Researcher: Here are the two chains.
Target, an Ig-like domain-containing protein from Nocardiopsis: MKHKRSTFLTTALAAAATAALLHAQPAWADTSCLSVPTDPALSASGTHVSAGARNGCGALTVLWLVRLATPTQPRTIQERALPAGTEGTVHVDCRRTGTHSYQAVVWDPNMMFNRTSSTVTLTC
Binder, the starting nanobody: QVQLQESGGGLVQAGGSLRLSCAASAAIFSNALTGWYRQAPGKERAAAAAAFFADFKWAADSVKGRFTISRDNAKNTVYLQMNSLKPEDTAVYYCAASSISRGGVDYWGQGTQVTVSS

Here is the predicted structure of the unmutated complex.
């Protein structure tokens, strides 16, 4: 749906109209200034999981690397601040952790809207 | 069904303190990231402070050192301790939660008014 003129987020159109899109954003979420984060991947050394994003917004944003919960282990989050106009990478040490699912998330400056990577399963 | 319910707002003198509480349903508390947002008159709603799972906590620069967020897992409750309040902290404060995967904040409370007089 098209508001008049807005610097709107460019979430993938593949998502059908969701309740979140319809009810969340009168001033319209503007995530168009954020990159889609890269899919989490093992570092070259195999010791860390890493993901990256670019902040093209005019204010500080934050990049998360989320290790999803399992029945026996809670969700964890690593955070990297992304100053305006910068890009960066977030890392988590995965040695001796085995197999987990990961997703990267970058938030708009107001922490109301985000863009996400795919969820990937990695064995470290 | 009530998913997020705020309490503790009110009128307070500048320099004073106030503690907000947000009771969450067990499903939200266990599966979503819960935080506090505020909307001042004429402004867009923005995060004031957020408590997330584990040890991760975040606060906006304008409130760092004055606002502290905490959780009570036994009560499925998130708190916002607001100290050294200033008139510019006057806003409606919302408890909010995000499951992350839905593009941002998914759940909002009804809001509680905090008014800081000089």
């Amino acid at each position: 749906m098209k508001h008049k003129r807005s610097t709107f987020l460019t979430t993938a159109l593949a998502a059908a109209a969701t309740a979140a899109l319809l009810h969340a954003q009168p001033a319209w979420a503007d995530t168009s200034c954020l990159s889609v984060p890269t899919d989490p991947a093992l570092s070259a050394s195999g010791t860390h999981v890493s993901a990256g994003a670019r902040n093209g917004c005019g204010a500080l944003t934050v990049l998360w690397l989320v290790r999803l919960a399992t029945p026996t282990q809670p969700r964890t989050i690593q955070e990297r601040a992304l100053p305006a106009g910068t890009e960066g990478t977030v890392h988590v040490d995965c040695r001796r952790t085995g197999t987990h699912s990961y997703q990267a998330v970058v938030w708009d400056p107001n922490m109301m809207f985000n863009r996400t990577s795919s969820t990937v399963t990695l064995t470290c | 069904q009530v998913q997020l319910q705020e309490s503790g707002g009110g009128l307070v003198q500048a320099g004073g303190s106030l503690r907000l509480s947000c009771a969450a349903s067990a499903a939200i508390f266990s599966n979503a990231l819960t935080g506090w947002y505020r909307q001042a008159p004429g402004k867009e709603r923005a995060a004031a402070a957020a408590a997330f799972f584990a040890d991760f906590k975040w606060a906006a620069d304008s409130v760092k050192g004055r606002f502290t967020i905490s959780r009570d897992n036994a009560k499925n409750t998130v708190y916002l301790q607001m100290n050294s309040l200033k008139p510019e902290d006057t806003a409606v404060y919302y408890c909010a939660a995000s499951s992350i995967s839905r593009g941002g904040v998914d759940y909002w409370g009804q809001g509680t008014q905090v008014t800081v007089s000089s």
Where does the binder sit?

Modeller: First, a caution: every structure and every binding outcome discussed here is computed, a prediction and not a laboratory measurement. The modelled site is a face built from target strands, with Trp64, Arg75, Ile77, Glu79, Val105 and Trp107, and the neighboring loop from Asp108 to Met112. It is largely greasy, with charge at Arg75 and Glu79. In the starting model, the binder's Leu33 (CDR1) and Phe52 (CDR2) lie on Trp64 and Ile77, Phe53 meets Arg75, and Phe56 covers Trp64 and Glu79. CDR3 pairs its backbone with Asn114 and Met112. Numbering simply counts along each chain, so it follows no antibody scheme.

Researcher: Start in CDR3, with Ile100Val. What does it do?

Modeller: It is disfavored by the calculation, so Ile100 stays. Ile100 packs against the target's Val105, and its backbone hydrogen-bonds to Asn114. The model of the variant doesn't settle into a dependable pose, so its contacts can't be compared. Valine is slightly smaller, and a looser fit against Val105 is a possible reason.

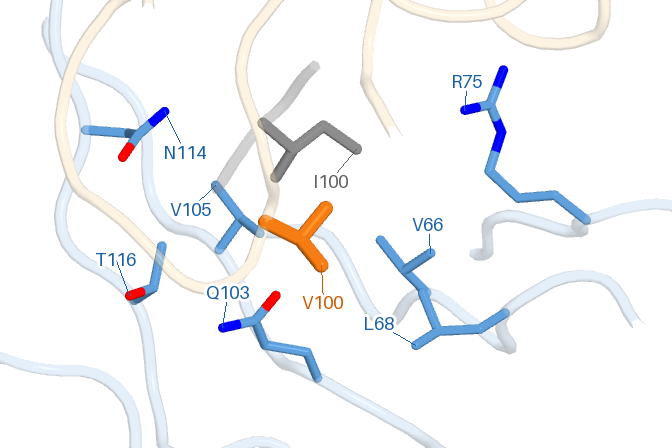
Ile100Val, with the old side chain in gray, the new one in orange and target residues including Val105 and Asn114 in blue. Each close-up shows one of several predicted models, with close polar atoms joined by dashes; the description keeps to bonds found in a majority of the models.

Researcher: And Phe52Trp/Phe56Gln/Ser98Ile, two replacements in CDR2 and one in CDR3?

Modeller: Predicted binding is greatly reduced, and none of the three is kept. Phe52 lies on the target's Trp64 and Ile77, Phe56 on Trp64 and Glu79, while Ser98 only grazes Trp107. No reliable pose emerges for the variant. Glutamine is polar where phenylalanine met Trp64, which may contribute, but the three effects can't be separated here.

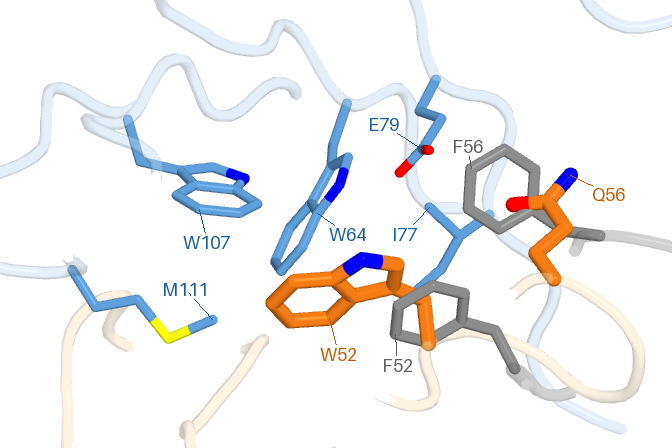
Phe52Trp and Phe56Gln beside the target's Trp64, Ile77 and Glu79.

Researcher: What about Phe53Ile/Phe56Ile/Val105Thr?

Modeller: This variant is predicted to weaken binding, and the best design so far is still the starting one. Phe53 packs on the target's Arg75, and Phe56 on Trp64 and Glu79. The binder's Val105 covers Met112 and pairs with it backbone to backbone. Two aromatic rings are lost and a greasy side chain becomes polar, which could thin the packing. The new pose is too uncertain to show which change matters.

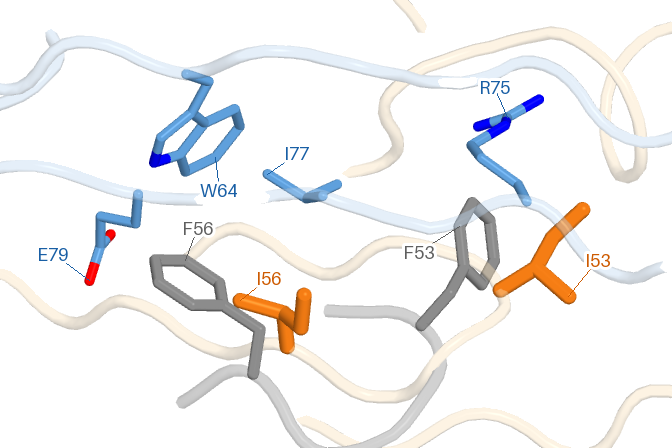
Phe53Ile and Phe56Ile near the target's Trp64, Arg75, Ile77 and Glu79.

Researcher: Take Phe52Trp alone, then.

Modeller: It is strongly disfavored by the calculation, even without companions. Phe52 stays. Since this is a single replacement, the loss belongs to it: tryptophan is aromatic and greasy too, so its greater bulk is the likeliest problem where Phe52 sits on the target's Trp64 and Ile77. That is an inference, because the variant's own pose isn't trustworthy.

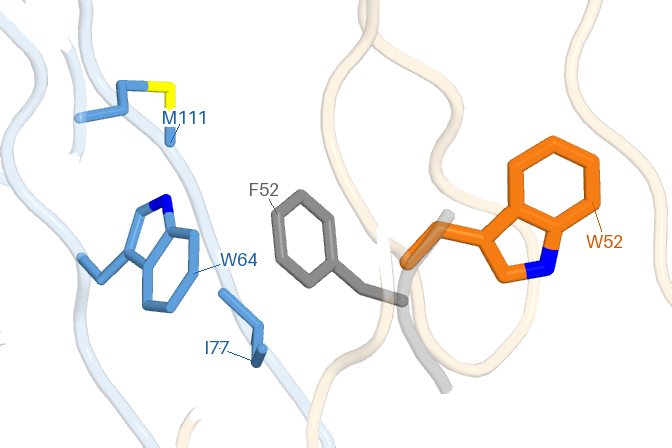
Phe52Trp laid onto the earlier design's pose, near the target's Trp64, Ile77 and Met111.

Researcher: Next, Leu33Arg/Gly103Asn/Asp106Thr, one replacement in CDR1 and two in CDR3.

Modeller: Predicted binding falls sharply, and all three are dropped. Leu33 rests on the target's Trp64 and Ile77, and Gly103 pairs its backbone with Asn114. Asp106 has no steady contact to lose. Arginine would bring a positive charge to a greasy patch, a plausible cause, though the pose is unresolved and the other replacements may share the blame.

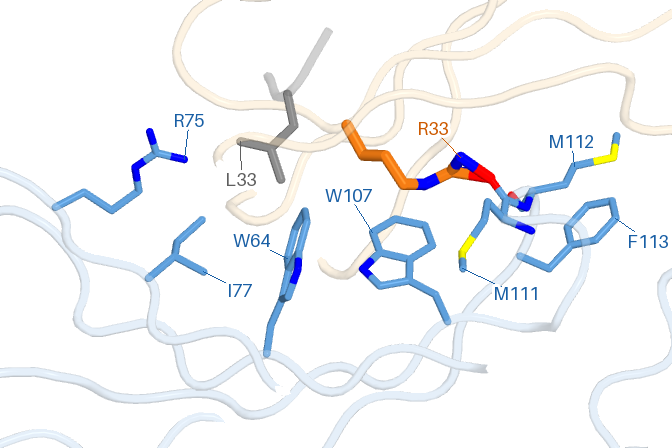
Leu33Arg near the target's Trp64, Arg75, Ile77 and Trp107.

Researcher: Staying with position 33: Leu33Pro/Phe56Val/Ser99Thr?

Modeller: This one is strongly favored by the calculation and becomes the best design so far, carrying all three replacements. The binder shifts on the target. Pro33 now packs on Trp64, Trp107 and Met111, and Val56 on Val62, Glu79 and Ala81, where Phe56 had covered Trp64 and Glu79. Thr99 makes only slight contact with Trp107 and Asn114. Tyr37, in the framework, moves its side-chain hydrogen bond from the backbone of Met111 to that of Asn110. Compact, greasy side chains at 33 and 56 may allow the closer seating, but nothing here isolates either one.

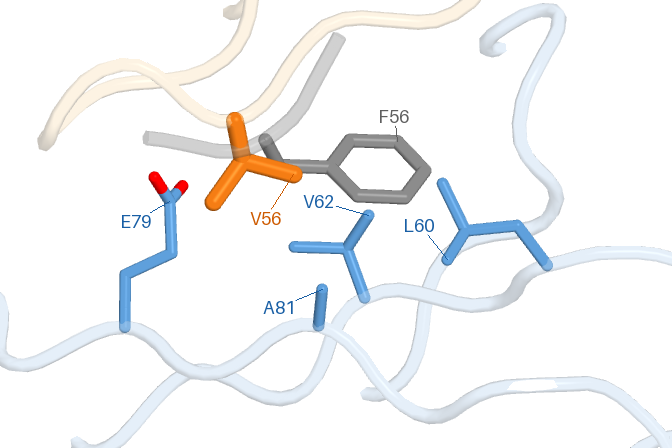
Phe56Val, with the old binder laid onto the new pose, near the target's Leu60, Val62, Glu79 and Ala81.

Researcher: On that design, what does Phe53Leu do?

Modeller: Predicted binding is improved, and Leu53 is carried forward. In the shifted pose, Phe53 packs on the target's Trp64 and Ile77, and its backbone hydrogen-bonds to Glu79. Leu53 keeps all of that, and the backbone of Val56 gains a hydrogen bond to Glu79 as well. The smaller side chain perhaps lets this stretch of CDR2 settle more easily along the strand.

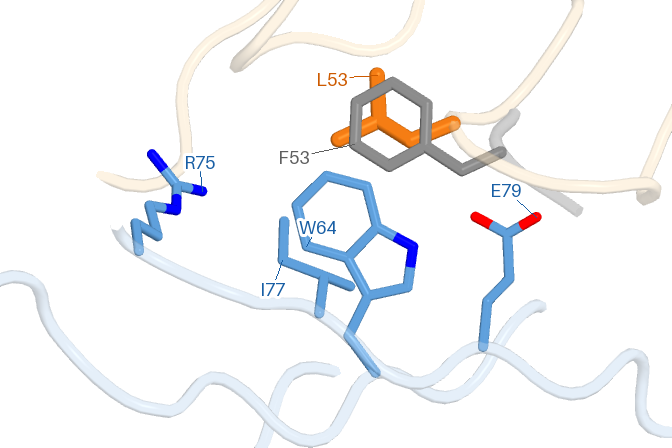
Phe53Leu near the target's Trp64, Arg75, Ile77 and Glu79.

Researcher: Now Phe52Met/Val56Thr/Gly104Arg.

Modeller: The variant is disfavored by the calculation, so Phe52, Val56 and Gly104 remain. Met52 still reaches Val62, Trp64 and Trp107, but Thr56 gives up its packing on Glu79 and Ala81, holding Glu79 by a side-chain hydrogen bond instead. Arg104 loses Gly104's backbone pairing with Met112. The pose also shifts, and the side chains of Tyr37 and Ser98 lose their hydrogen bonds to the target's loop backbone. A bulky, charged residue in glycine's place may disturb CDR3, though the three changes can't be told apart.

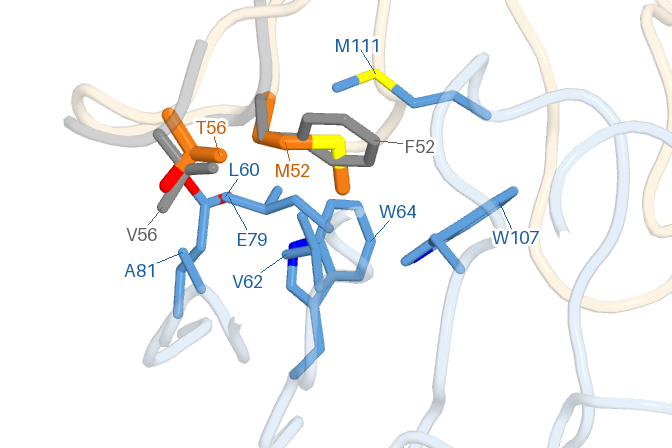
Phe52Met and Val56Thr near the target's Val62, Trp64, Glu79 and Ala81.

Researcher: And Asn31Ile/Thr34Met/Ser98Lys, two in CDR1 and one in CDR3?

Modeller: It is predicted to weaken binding, and the best design so far is unchanged. Asn31 hydrogen-bonds to the target's Arg75 through both backbone and side chain; Ile31 only packs against it. Residue 34 touches Met111 lightly either way. Ser98 packs on Trp107 and Met111 and hydrogen-bonds to the backbone of Met111, whereas Lys98 keeps only the Trp107 contact. Lost polar contacts are a reasonable explanation for the group as a whole.

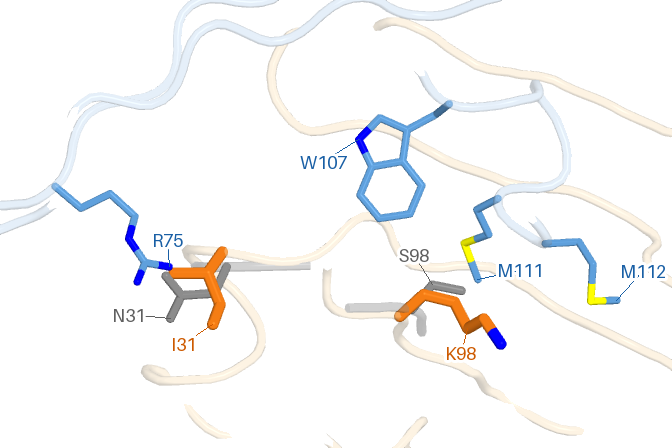
Asn31Ile and Ser98Lys near the target's Arg75, Trp107, Met111 and Met112.

Researcher: Back to CDR2, with Ala54Phe/Asp55Gly.

Modeller: Predicted binding is improved, and both replacements join the best design so far. Ala54 touches only Glu79. Phe54 spreads over Thr76, Ile77, Gln78 and Glu79, and its backbone keeps the hydrogen bond to Glu79. Gly55 keeps its own backbone hydrogen bond to Glu79, while the acidic side chain of Asp55 is gone from beside that acidic residue. More greasy surface and less like charge both fit the result, but the pair was never split.

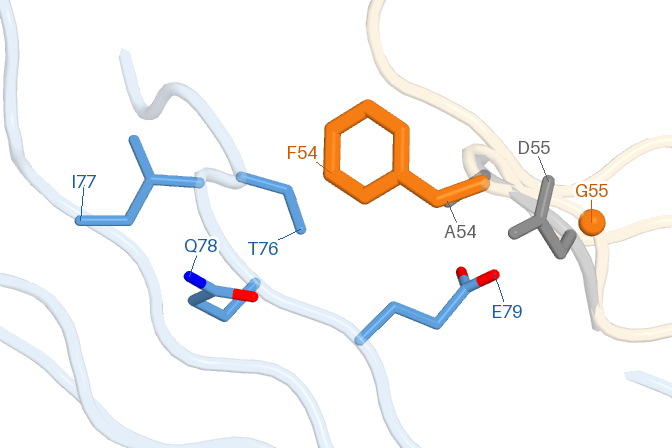
Ala54Phe and Asp55Gly near the target's Thr76, Ile77, Gln78 and Glu79.

Researcher: With Phe54 in place, what of Phe52Leu/Phe54Tyr/Ser98Gly?

Modeller: The calculation strongly disfavors it, and none is adopted. Phe52 packs on the target's Val62, Trp64, Trp107 and Pro109, a broad greasy contact that leucine may fill less well. Glycine at 98 has no side chain to replace serine's hydrogen bond to the backbone of Met111. The variant has no trustworthy pose, so the role of Tyr54 stays open.

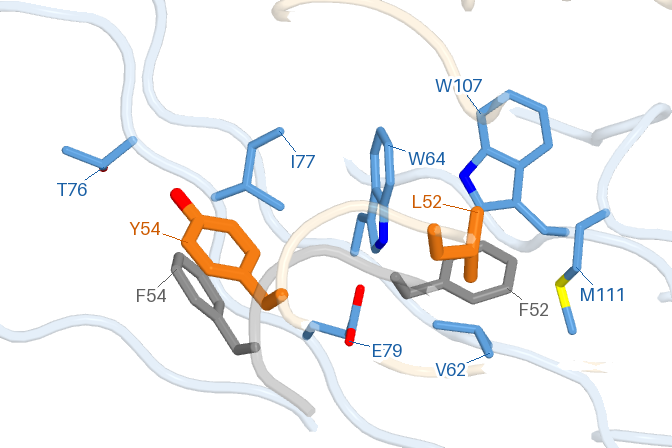
Phe52Leu and Phe54Tyr near the target's Val62, Trp64, Ile77 and Trp107.

Researcher: Does Leu53Phe, on its own, change anything?

Modeller: Yes, predicted binding is greatly reduced, and Leu53 stays. Phe53 still packs on Trp64, takes up Ile77 in place of Thr76, and keeps its backbone hydrogen bond to Glu79. Its neighbors suffer: Phe54 no longer packs on Thr76 or Gln78, and Gly55 loses its backbone hydrogen bond to Glu79. Two large rings side by side may crowd this edge.

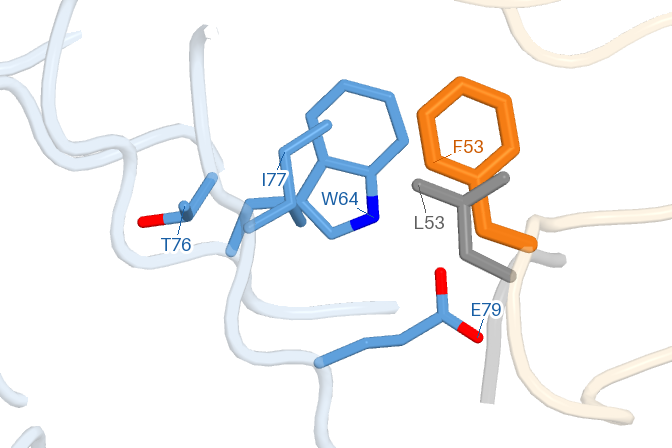
Leu53Phe near the target's Trp64, Thr76, Ile77 and Glu79.

Researcher: Then Asn31Tyr/Phe52Thr?

Modeller: This variant is predicted to weaken binding by a large margin, so Asn31 and Phe52 remain. Tyr31 packs on Pro74, where Asn31 makes only light contacts. Thr52 gains a side-chain hydrogen bond to Glu79 but gives up packing on Trp64, Trp107 and Pro109. Leu53 also loses its backbone hydrogen bond to Glu79. A small, polar side chain probably can't replace phenylalanine's greasy surface, though Tyr31 may contribute too.

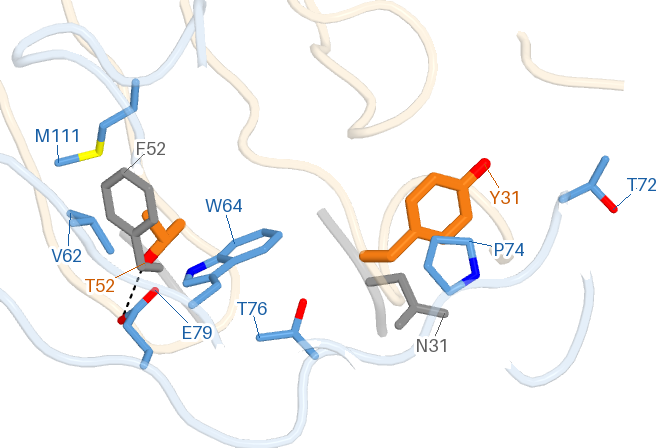
Asn31Tyr and Phe52Thr near the target's Val62, Trp64, Pro74 and Glu79.

Researcher: How does Phe52Tyr/Trp58Lys/Gly104Ser fare?

Modeller: Predicted binding drops heavily, and the best design so far stands. Tyr52 keeps Val62 and Trp107 but not Trp64 or Pro109. Trp58 packs on Pro109 and Asn110; Lys58 keeps Pro109, adding a side-chain hydrogen bond to its backbone, but loses Asn110. Ser104 packs on Phe113 without Gly104's backbone pairing to Met112. Less aromatic and greasy contact with the loop is one likely factor among several.

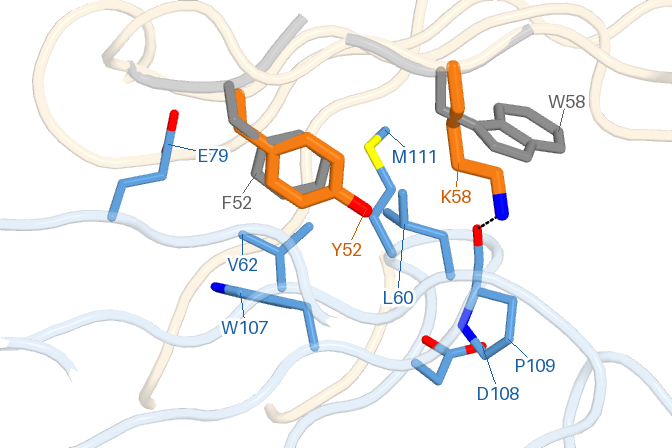
Phe52Tyr and Trp58Lys near the target's Val62, Trp107, Pro109 and Met111.

Researcher: And Phe54His by itself?

Modeller: Predicted binding is essentially unchanged, so Phe54 is retained. His54 packs only on Glu79, but its side chain hydrogen-bonds to the backbone of Ile77, and its own backbone still bonds to Glu79. The new polar contact may offset the lost greasy ones.

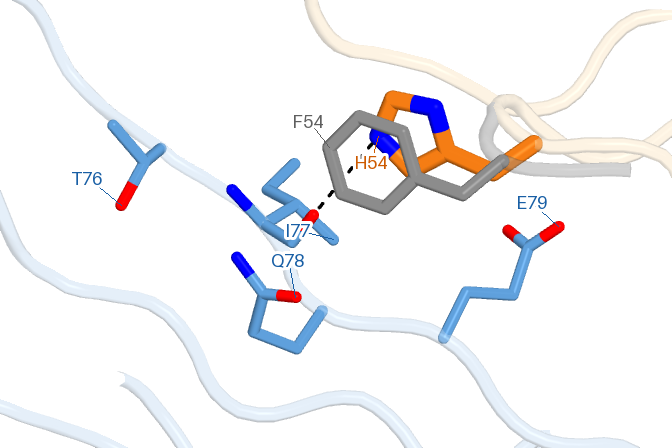
Phe54His near the target's Thr76, Ile77, Gln78 and Glu79.

Researcher: What about Pro33Val/Phe54Ile/Gly104Ser?

Modeller: It is disfavored by the calculation, and all three are left out. Val33 packs on the same residues as Pro33: Trp64, Trp107 and Met111. Ile54 keeps Ile77 and Glu79 but drops Thr76 and Gln78, and Ser104 loses the backbone pairing with Met112. The smaller reach at 54 and the lost pairing could both matter, and new hydrogen bonds from Ser30 and Asn31 to Arg75 don't make up for them in the prediction.

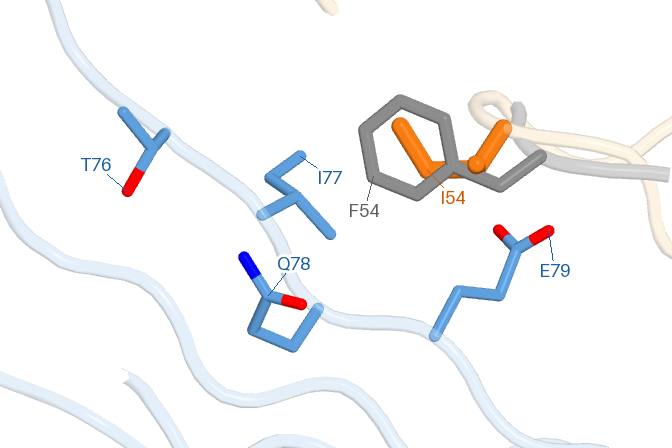
Phe54Ile near the target's Thr76, Ile77, Gln78 and Glu79.

Researcher: So which design comes out on top?

Modeller: The one carrying Leu33Pro/Phe53Leu/Ala54Phe/Asp55Gly/Phe56Val/Ser99Thr. Its binding is predicted to be far stronger than the starting design's, and its modelled interface is confident. Whether it binds in reality is unknown.
Final design: QVQLQESGGGLVQAGGSLRLSCAASAAIFSNAPTGWYRQAPGKERAAAAAAFLFGVKWAADSVKGRFTISRDNAKNTVYLQMNSLKPEDTAVYYCAASTISRGGVDYWGQGTQVTVSS

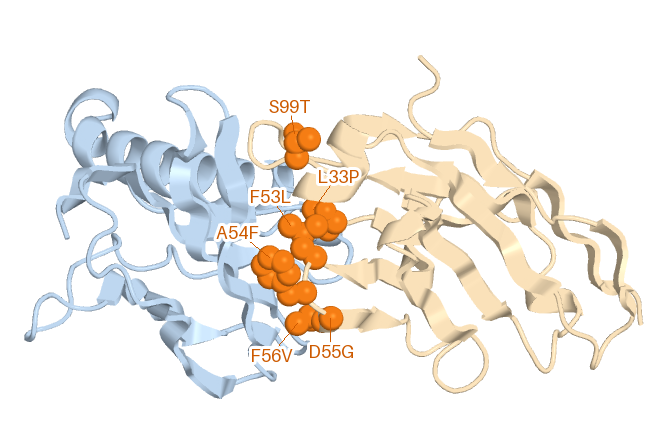
The whole final complex, target pale blue and binder pale orange, with the side chains that differ from the start as orange spheres.

Researcher: What does this target want from a binder?

Modeller: The predictions favor a greasy, well-fitted CDR2 along the strand from Thr76 to Glu79, with its backbone hydrogen-bonded to Glu79. Position 52 wants phenylalanine, over Val62, Trp64, Trp107 and Pro109. Tryptophan fails there alone, though in the earlier pose; methionine, leucine, threonine and tyrosine fail only in company. Position 53 prefers leucine to phenylalanine, the clearest lesson because the swap was modelled alone in both directions. Position 54 suits a side chain with reach: phenylalanine and histidine come out alike, while isoleucine and tyrosine appear only in disfavored combinations.

Compact, greasy residues look best at 33 and 56, proline and valine here, though they arrived together. Glycine at 55 avoids placing an acid beside Glu79, but it came with Phe54. In CDR3, isoleucine at 100 is preferred to valine. Keeping Ser98 for the Met111 backbone, Gly104 for pairing with Met112 and Trp58 for Pro109 and Asn110 is sensible, with less certainty, since their replacements were always grouped.

What to avoid, as far as the predictions go, is extra bulk at 52 or 53 and, more tentatively, polar side chains in place of greasy ones at 52 and 56, and positive charge at 33, 58, 98 or 104.